# Side-Chain Replacements in a Minibinder for a Bacterial WGR Domain-Containing Protein

Target, a bacterial WGR domain-containing protein: MLKLYKKEGDSLRYWEAWVHEGTLTVHWGTVGQTGEEKEQPIPPDEDPDMAIAEAAGPLVDQGYDEPDPDAMVTLVVQYPVEGKGSGHDLEKRVAVEELLTDALGWTGNGEVEGGELREQRLRVHCRVMDAEAGVRTAVEALDSEDLLEGASILLAHGDEEPKAVWPPAPPAPSSTS

Starting binder, 63 residues: MLTKEEKEFARYLEELRELAKKGNVGLAKIMFKIYARKLKDDEELYERLKKEFKEIIEEVKKR

The predicted pose of the binder on its target:
Amino acid sequence: MLKLYKKEGDSLRYWEAWVHEGTLTVHWGTVGQTGEEKEQPIPPDEDPDMAIAEAAGPLVDQGYDEPDPDAMVTLVVQYPVEGKGSGHDLEKRVAVEELLTDALGWTGNGEVEGGELREQRLRVHCRVMDAEAGVRTAVEALDSEDLLEGASILLAHGDEEPKAVWPPAPPAPSSTS
Amino acid sequence: MLTKEEKEFARYLEELRELAKKGNVGLAKIMFKIYARKLKDDEELYERLKKEFKEIIEEVKKR
């Protein structure tokens, strides 16, 4: 598998390719949007990695490249759990991991790195290229599966402490007259 | 003698050398990205692949 990115004005473009059972799939678009895909067979004796590299050539010529490490942001989805968690909490962790893997993958916005169930928290860790789009994608995906209740989403840039960005802060109270 | 991971590393490096030697530097750079991603969980082999590939490219540029 190969994933490449290119900044175009205010947008970030993605291009990725992989081979499965002799079929090359290419998927591309704007980060945060589902994008487009195309499939084609490769010759049965062709090295899958070479097929991917040959498909990537025109994109590299256009300025696509690996992500800048400083451009990636940690996105954490977390839930409170009682005690050490239950089997239900473990099923929830797996469901959230799978849901976010699909949602971030199909919008070209990074990947799930893993999950944990410890210290009275369920956490799923992601690395994303566009934090704002990533939060929007995560909220929409979680809501669609009735997993948004009790969730919070945190962002961490570099080595900074994660900061909550979902739910949004309540509006400041108006002065009473 | 060699582990499975060290055999794959040697194969990756040999392919990169052959591509660069044939003048396919652009393709060699792309293949390097693919191989490097496969080694991402082995920092020692990843850093070694990076170093060796840099030397390969510098040798080709001298010609």
């Amino acid at each position: 598998m190969l994933k490449l990115y290119k900044k175009e004005g205010d947008s970030l473009r993605y291009w990725e390719a992989w081979v499965h059972e002799g079929t090359l799939t290419v998927h591309w678009g704007t980060v945060g949007q589902t994008g487009e895909e195309k499939e084609q067979p490769i010759p049965p004796d062709e090295d899958p990695d070479m097929a991917i590299a040959e498909a990537a050539g025109p994109l590299v010529d256009q300025g696509y490249d690996e992500p800048d490490p400083d451009a990636m942001v940690t996105l954490v989805v977390q839930y409170p759990v009682e005690g050490k968690g239950s089997g239900h909490d473990l099923e929830k962790r797996v469901a959230v991991e799978e849901l976010l893997t699909d949602a971030l993958g199909w919008t070209g916005n990074g990947e799930v790195e893993g999950g944990e169930l410890r210290e009275q928290r369920l956490r799923v860790h992601c690395r994303v290229m566009d934090a704002e789009a990533g939060v929007r994608t995560a909220v929409e995906a979680l809501d669609s599966e009735d997993l948004l209740e009790g969730a919070s989403i945190l962002l961490a840039h570099g080595d900074e402490e994660p900061k909550a960005v979902w739910p949004p802060a309540p509006p400041a109270p108006s002065s009473t007259s | 003698m060699l582990t499975k991971e060290e055999k794959e590393f040697a194969r990756y490096l040999e392919e990169l050398r052959e591509l660069a030697k044939k003048g396919n530097v652009g393709l060699a750079k792309i293949m390097f990205k693919i191989y490097a991603r496969k080694l991402k969980d082995d920092e020692e082999l990843y850093e070694r692949l990076k170093k060796e590939f840099k030397e390969i490219i510098e040798e080709v540029k001298k010609r």

The site was a largely helical surface where the target's hydrophobic Met50, Ala53, Ala56 and Val60 lay among the acidic Asp49, Glu54 and Asp61. Strand residue Leu2 and loop residue Glu66 completed it. The starting binder faced this surface mainly with its second helix.

All structures here were computed, so every effect on binding is a prediction and not a measurement. Each trial modified the best design so far, called the incumbent, and was compared with it.

## Trial 1: L19M

L19M was predicted to bind far worse. The binder's Leu19, in the first helix, had packed against target Met50. Methionine is also hydrophobic but more flexible, and perhaps supported that contact less well. With no reliable pose for the variant, the cause remained unclear.

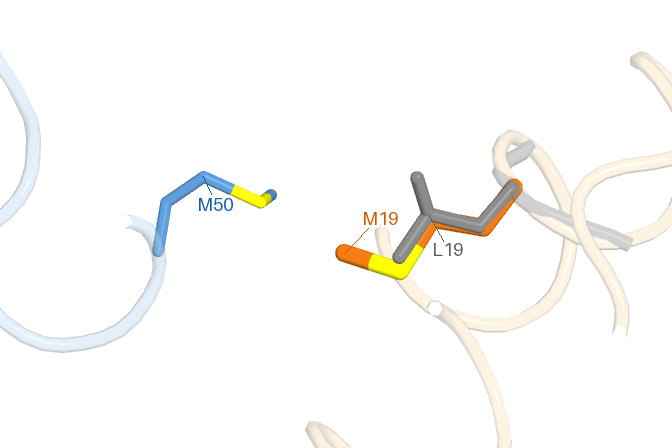
L19M is overlaid on the earlier pose near Met50, with the old side chain gray, the new one orange and target residues blue. The close-ups each come from a single predicted structure, whose polar contacts are dashed; the text goes by what most predictions agree on, which may be fewer bonds.

## Trial 2: I30L+R37K

With I30L+R37K, predicted binding was much weaker. In the binder's second helix, Ile30 had rested on target Ala53, Ala56 and Val60, while Arg37 only grazed Met1 and Lys3. Leucine's different branching may have fitted poorly, but the model could not place this variant with confidence, and neither replacement was tested alone.

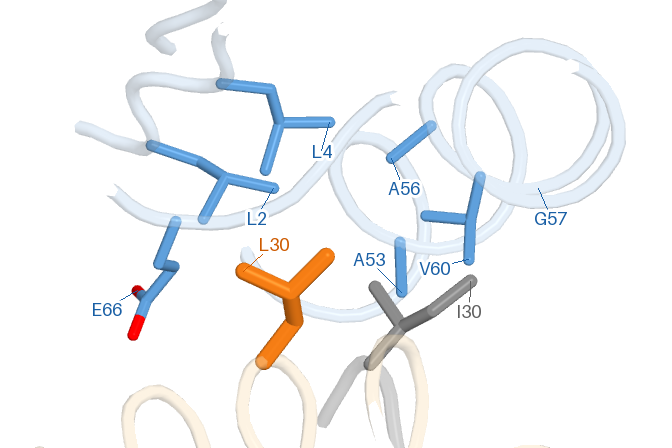
I30L is shown with target residues including Ala53, Ala56 and Val60.

## Trial 3: K33P+K38M

K33P+K38M was far less likely to bind, by the model, and had no dependable pose. Both binder lysines had formed salt bridges from the second helix, Lys33 to target Asp65 and Glu66, and Lys38 to Asp49. Losing these charges could have mattered, as could proline's tendency to disrupt helices.

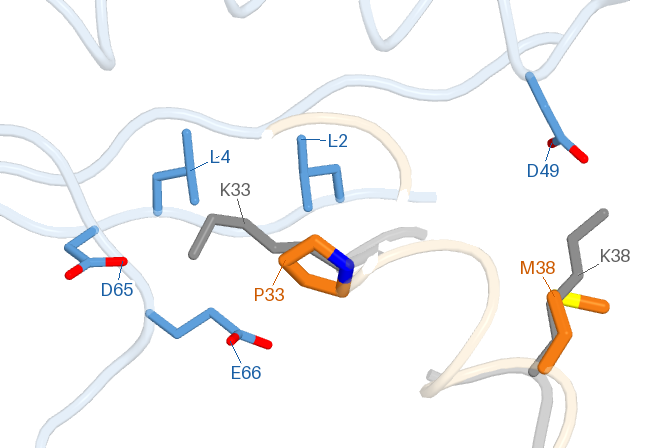
K33P+K38M is overlaid on the earlier pose beside target Asp49, Asp65 and Glu66.

## Trial 4: M31A

The modelled interaction got much weaker with M31A. The binder's Met31 had reached from the second helix across target Asp49, Met50 and Ala53. No trustworthy pose emerged, but alanine's lone methyl group probably could not cover that surface.

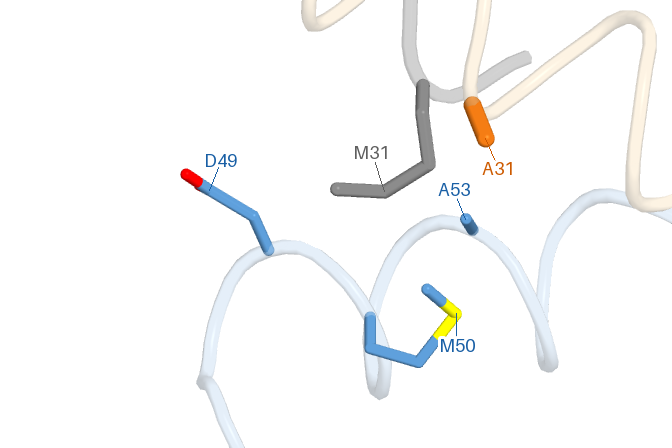
M31A is shown with target Asp49, Met50 and Ala53.

## Trial 5: I30R+K33M

I30R+K33M sharply reduced predicted binding and left the pose uncertain. It put a long, charged side chain where binder Ile30 had met the target's alanines and Val60, and removed the charge with which Lys33 had engaged Asp65 and Glu66. Either mismatch might have been responsible.

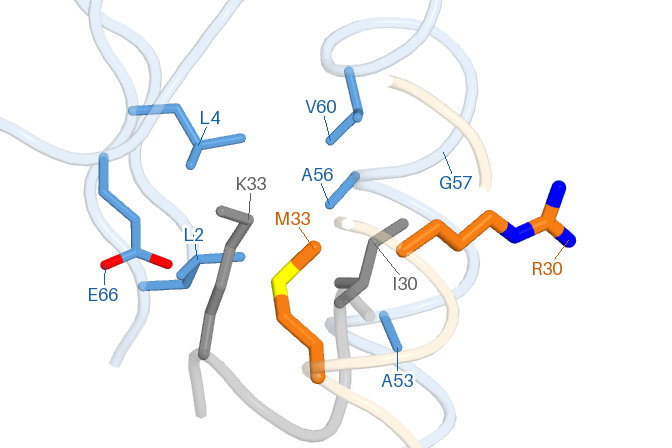
I30R+K33M is shown with target residues including Ala53, Ala56, Val60 and Glu66.

## Trial 6: E15D+K33E+K38A

E15D+K33E+K38A was predicted to bind far worse, with no convincing pose. Binder Glu15, in the first helix, had made no lasting target contact. The other replacements removed the lysines paired with target Asp49, Asp65 and Glu66, and added an acid near the latter two, so lost attraction and new repulsion were plausible causes.

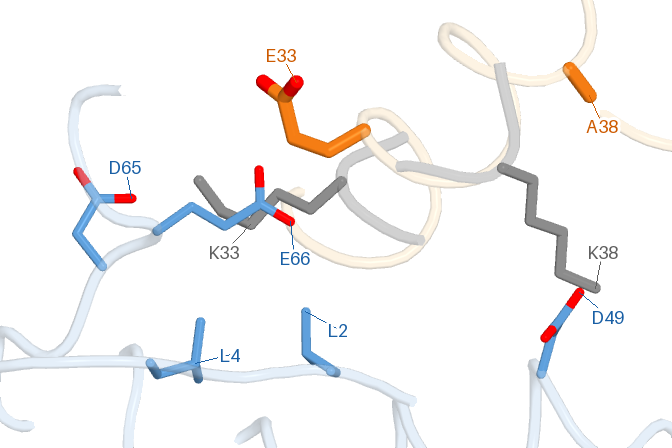
K33E and K38A are shown with target residues including Asp49, Asp65 and Glu66.

## Trial 7: K33R+K40A+Y46R

Predicted binding was much weaker for K33R+K40A+Y46R, whose placement was also unresolved. Arginine preserved the binder's charge at position 33, facing target Asp65 and Glu66. Binder loop residue Lys40 had only brushed target Glu111, and Tyr46 in the third helix had no persistent contact. These contacts did not explain the loss.

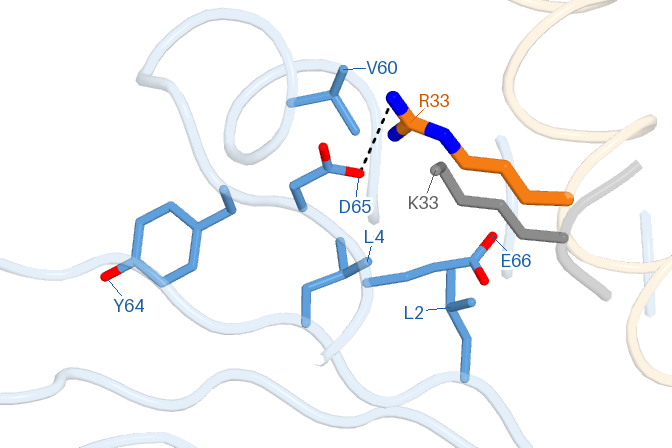
K33R is shown with target residues including Leu2, Asp65 and Glu66.

## Trial 8: K7R

K7R left predicted binding essentially unchanged. Neither side chain at this position in the binder's first helix held a contact with the target, and the charge was conserved. The starting design remained the incumbent.

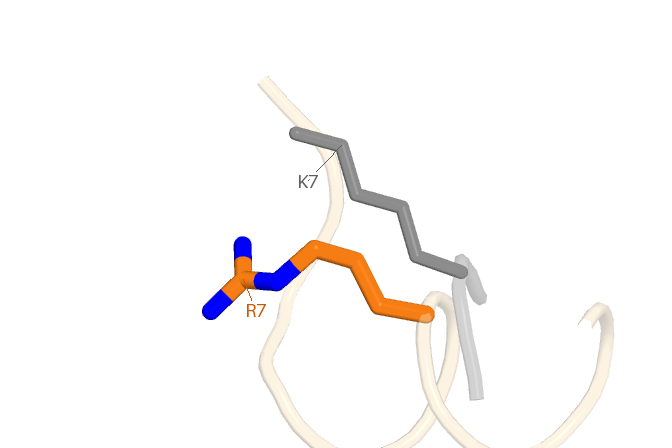
K7R is shown with no target residue close enough to draw.

## Trial 9: L27I

L27I was predicted to bind worse and was not kept. In the binder's second helix, Leu27 had packed on target Met50, Ala53 and Glu54, whereas isoleucine reached only the last two. The pose shifted: binder Leu19 left Met50, and Ile34 left Leu2 and Ile52.

There were gains too, as the binder's Gly26 backbone hydrogen-bonded to target Asp61, Lys29 met Val60 and Ile30 met Leu2. In this variant, they apparently did not offset the losses.

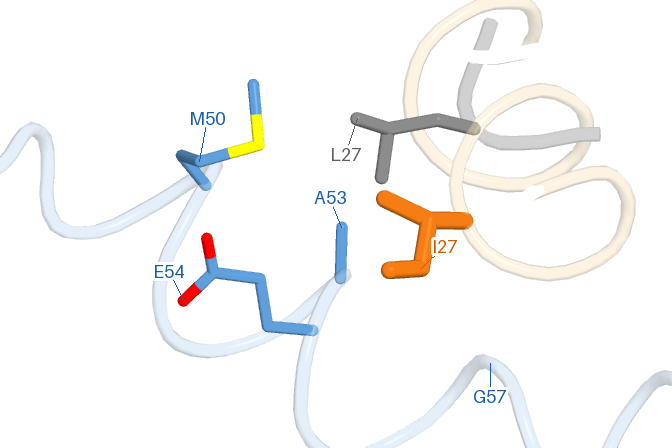
L27I is shown with target Met50, Ala53, Glu54 and Gly57.

## Trial 10: N24K+L27V+I30V

N24K+L27V+I30V improved predicted binding and became the incumbent. Binder loop residue Asn24 had lacked a steady partner, but Lys24 formed a salt bridge with target Glu54. The smaller Val27 kept Ala53 and Glu54 while giving up Met50, and Val30 kept Ala53 while giving up Ala56 and Val60.

The pose shifted, bringing the binder's Gly26 backbone to target Asp61, Lys29 onto Val60 and Arg37 into a salt bridge with Glu66. Packing was lost between binder Leu19 and Met50, Lys33 and Glu66, and Ile34 and Leu2. Much of this resembled the shift with L27I, so the new salt bridges or the valines' fit may have made the difference, though no replacement was isolated.

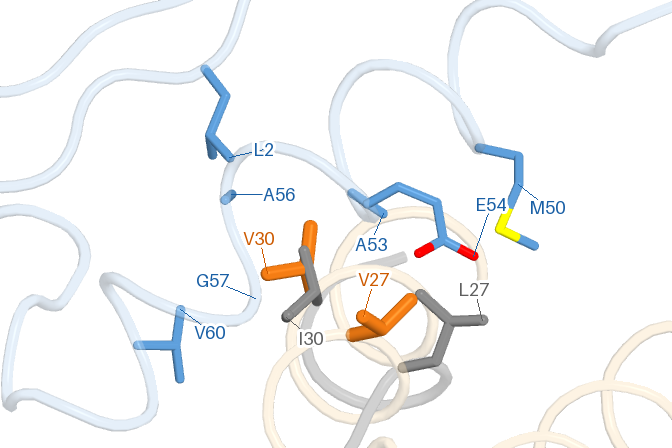
L27V and I30V are shown with target residues including Met50, Ala53, Glu54, Ala56 and Val60.

## Trial 11: D42Y

D42Y was more likely to bind, by the model, and was carried forward. Neither aspartate nor tyrosine at this binder loop position made a steady target contact, so direct interactions did not explain the gain. Removing a negative charge might have helped against an acidic target.

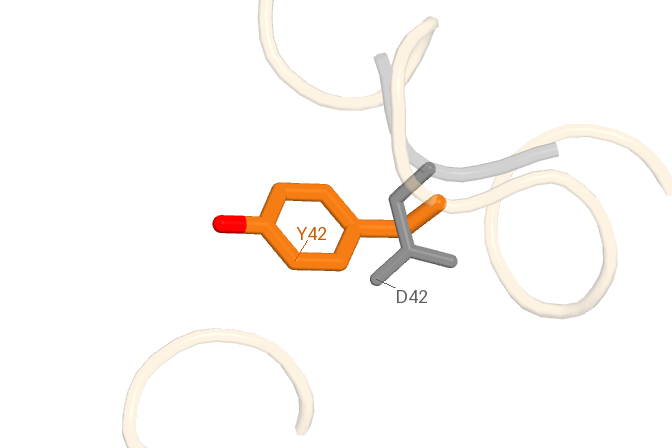
D42Y is shown with no target residue within drawing range.

## Trial 12: V25I+K33N

The modelled interaction got stronger with V25I+K33N, and both replacements joined the incumbent. At the start of the binder's second helix, Ile25 only skimmed target Asp61, as valine had. Asn33 exchanged lysine's salt bridges with Asp65 and Glu66 for a hydrogen bond and packing with Glu66.

A short amide may have suited this spot once binder Arg37 supplied a charge to Glu66, although its effect could not be separated from that of V25I.

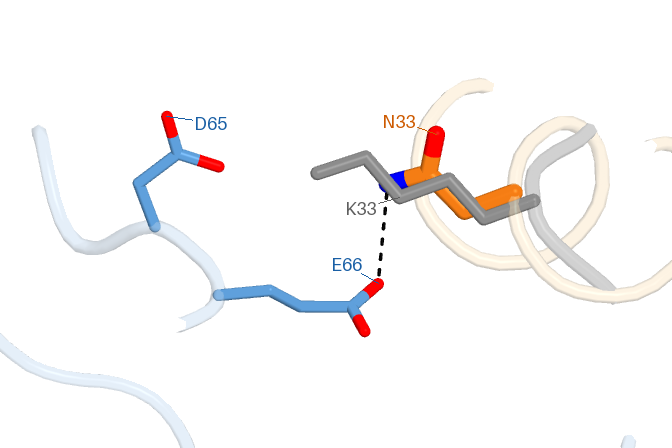
K33N is shown with target Asp65 and Glu66.

## Trial 13: A10L+E43P+K61A

A10L+E43P+K61A made no appreciable difference to predicted binding, and the incumbent stayed. Binder position 10 lay in the first helix, and positions 43 and 61 in the third. None engaged the target before or after, which probably explained the tolerance.

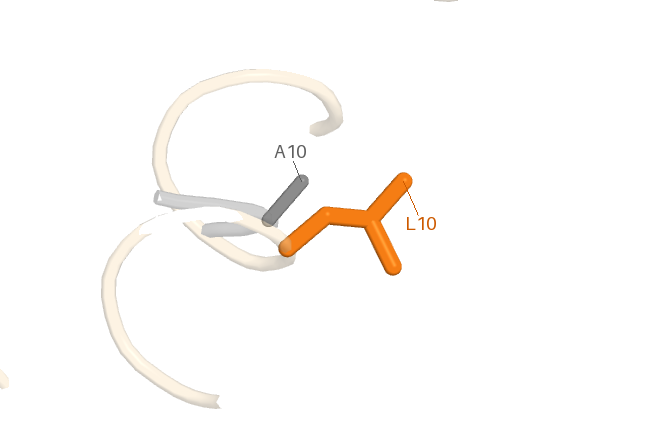
A10L is shown with no target residue near enough to include.

## Trial 14: E15R+F32Y

Predicted binding was about the same with E15R+F32Y, which was not retained. Binder Arg15 packed on target Met50, which Glu15 had only grazed. Position 32, in the second helix, made no regular contact with either aromatic side chain. The added packing brought no evident benefit.

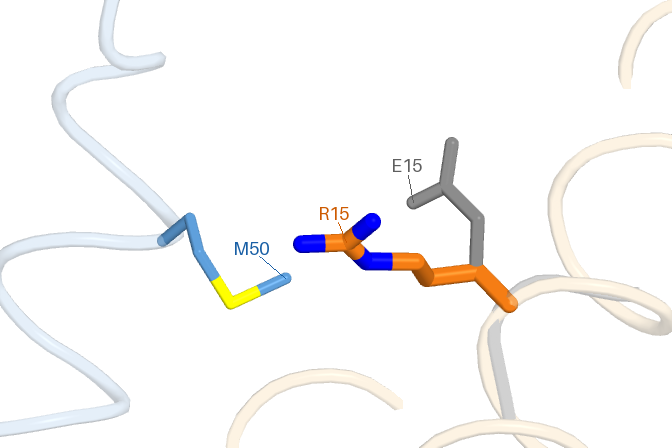
E15R is shown with target Met50.

## Trial 15: V27Q+R37E+K38R

V27Q+R37E+K38R weakened predicted binding. Binder Gln27 still packed on target Ala53 and Glu54, and Arg38 kept the salt bridge to Asp49 while adding one to Asp47. However, Glu37 lost arginine's pairing with Glu66, as expected when an acid faces another acid.

Binder Lys24 also lost target Glu54, Val30 lost a contact it had acquired with Leu2, and Met31 lost Asp49. The charge reversal was a plausible contributor, but was not tested alone.

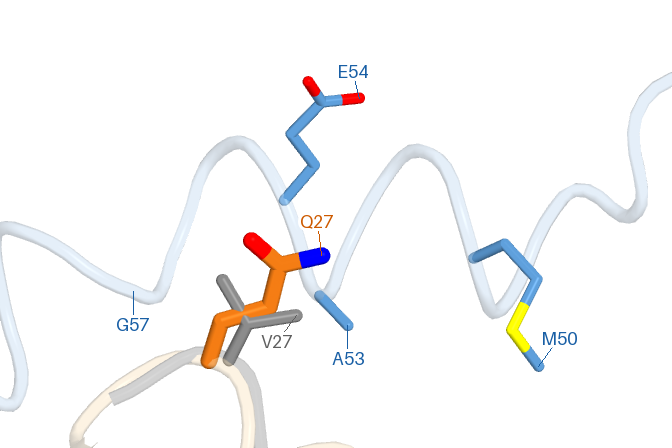
V27Q is shown with target Met50, Ala53, Glu54 and Gly57.

## Trial 16: E15R+G26M+N33S

E15R+G26M+N33S was predicted to bind far worse. Binder Met26 packed on target Gly57, Val60 and Asp61, replacing glycine's backbone hydrogen bond to Asp61. Ser33 still hydrogen-bonded to Glu66 but no longer packed against it, and Arg15 merely brushed Asp47. Binder Lys29 left Val60, and Val30 traded Leu2 for Ala56.

Since E15R had been tolerated alongside F32Y, suspicion fell on the other replacements. Bulk at position 26 may have kept the helix backbone from approaching the target.

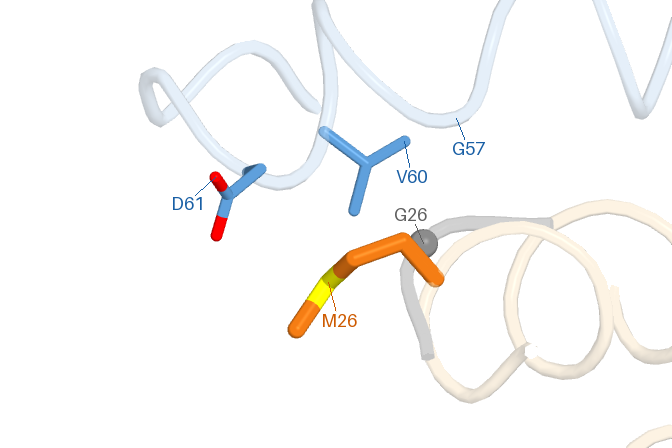
G26M is shown with target Gly57, Val60 and Asp61.

## Trial 17: L19M+K24F

L19M+K24F reduced predicted binding. Binder Met19 packed on target Met50, which Leu19 by then scarcely reached, while Phe24 lost the salt bridge to Glu54 and found no other partner. That loss offered a natural explanation, but L19M alone had been unfavorable in the starting design and could also have contributed.

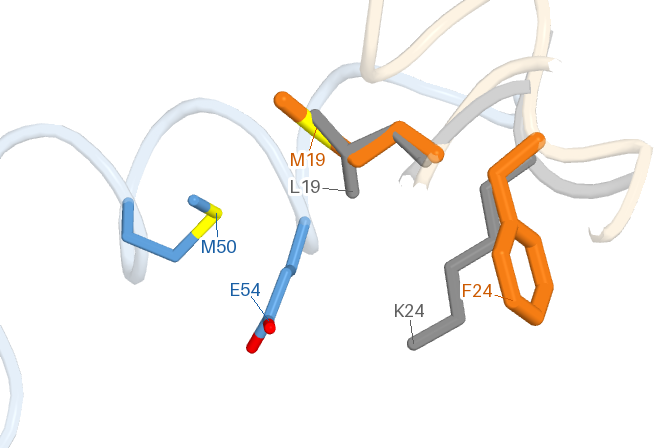
L19M+K24F is shown with target Met50 and Glu54.

## Trial 18: L13V

With L13V, predicted binding was effectively unchanged, and the incumbent stood. Neither leucine nor the smaller valine at this position in the binder's first helix maintained a target contact.

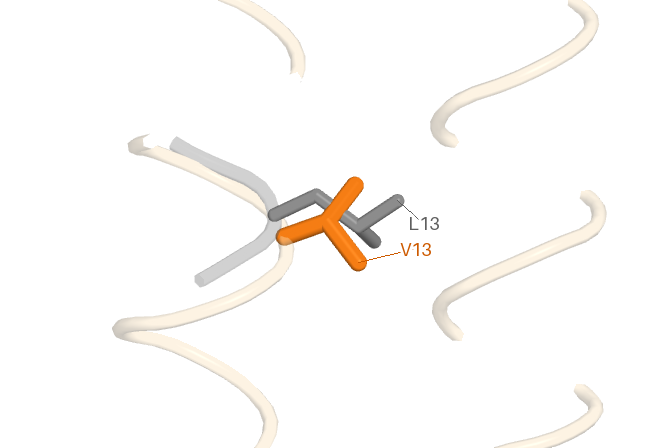
L13V is shown with no target residue close enough to appear.

## The final design and what the target favors

The best design came from trial 12 and carried N24K+V25I+L27V+I30V+K33N+D42Y. It was predicted to bind far better than the start, and its interface was modelled with confidence.

Final binder: MLTKEEKEFARYLEELRELAKKGKIGVAKVMFNIYARKLKDYEELYERLKKEFKEIIEEVKKR

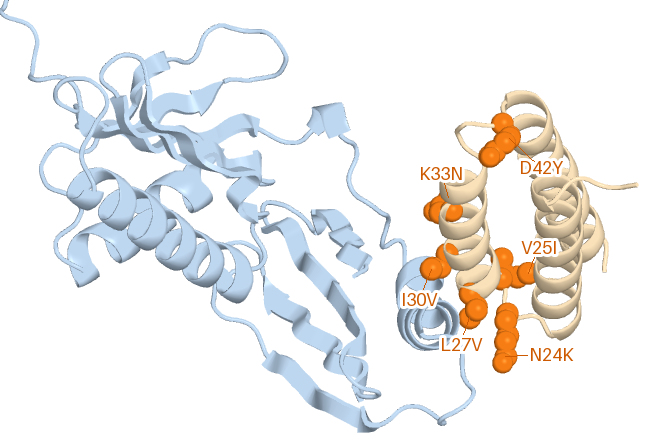
The final complex is shown with the target pale blue, the binder pale orange and side chains that differ from the start as orange spheres.

The predictions favored a helix with hydrophobic side chains gathered around target Ala53. These were compact valines at binder positions 27 and 30 and the longer Met31, which also covered Asp49 and Met50. Binder Ile34 packed on Asp49 and Lys29 on Val60, while Gly26 offered its backbone to Asp61.

Around this center, the favored design matched the target's acids with binder Lys24 at Glu54, Lys38 at Asp49, and both Arg37 and the neutral, polar Asn33 at Glu66. Tyr42 helped predicted binding without a steady contact.

The predictions argued most directly against shortening binder Met31 to alanine and, in the starting design, against L19M and L27I. Evidence from combined replacements also discouraged bulk at position 26, arginine at 30, proline at 33, acids at 33 or 37, and loss of positive charge at 24 or 38.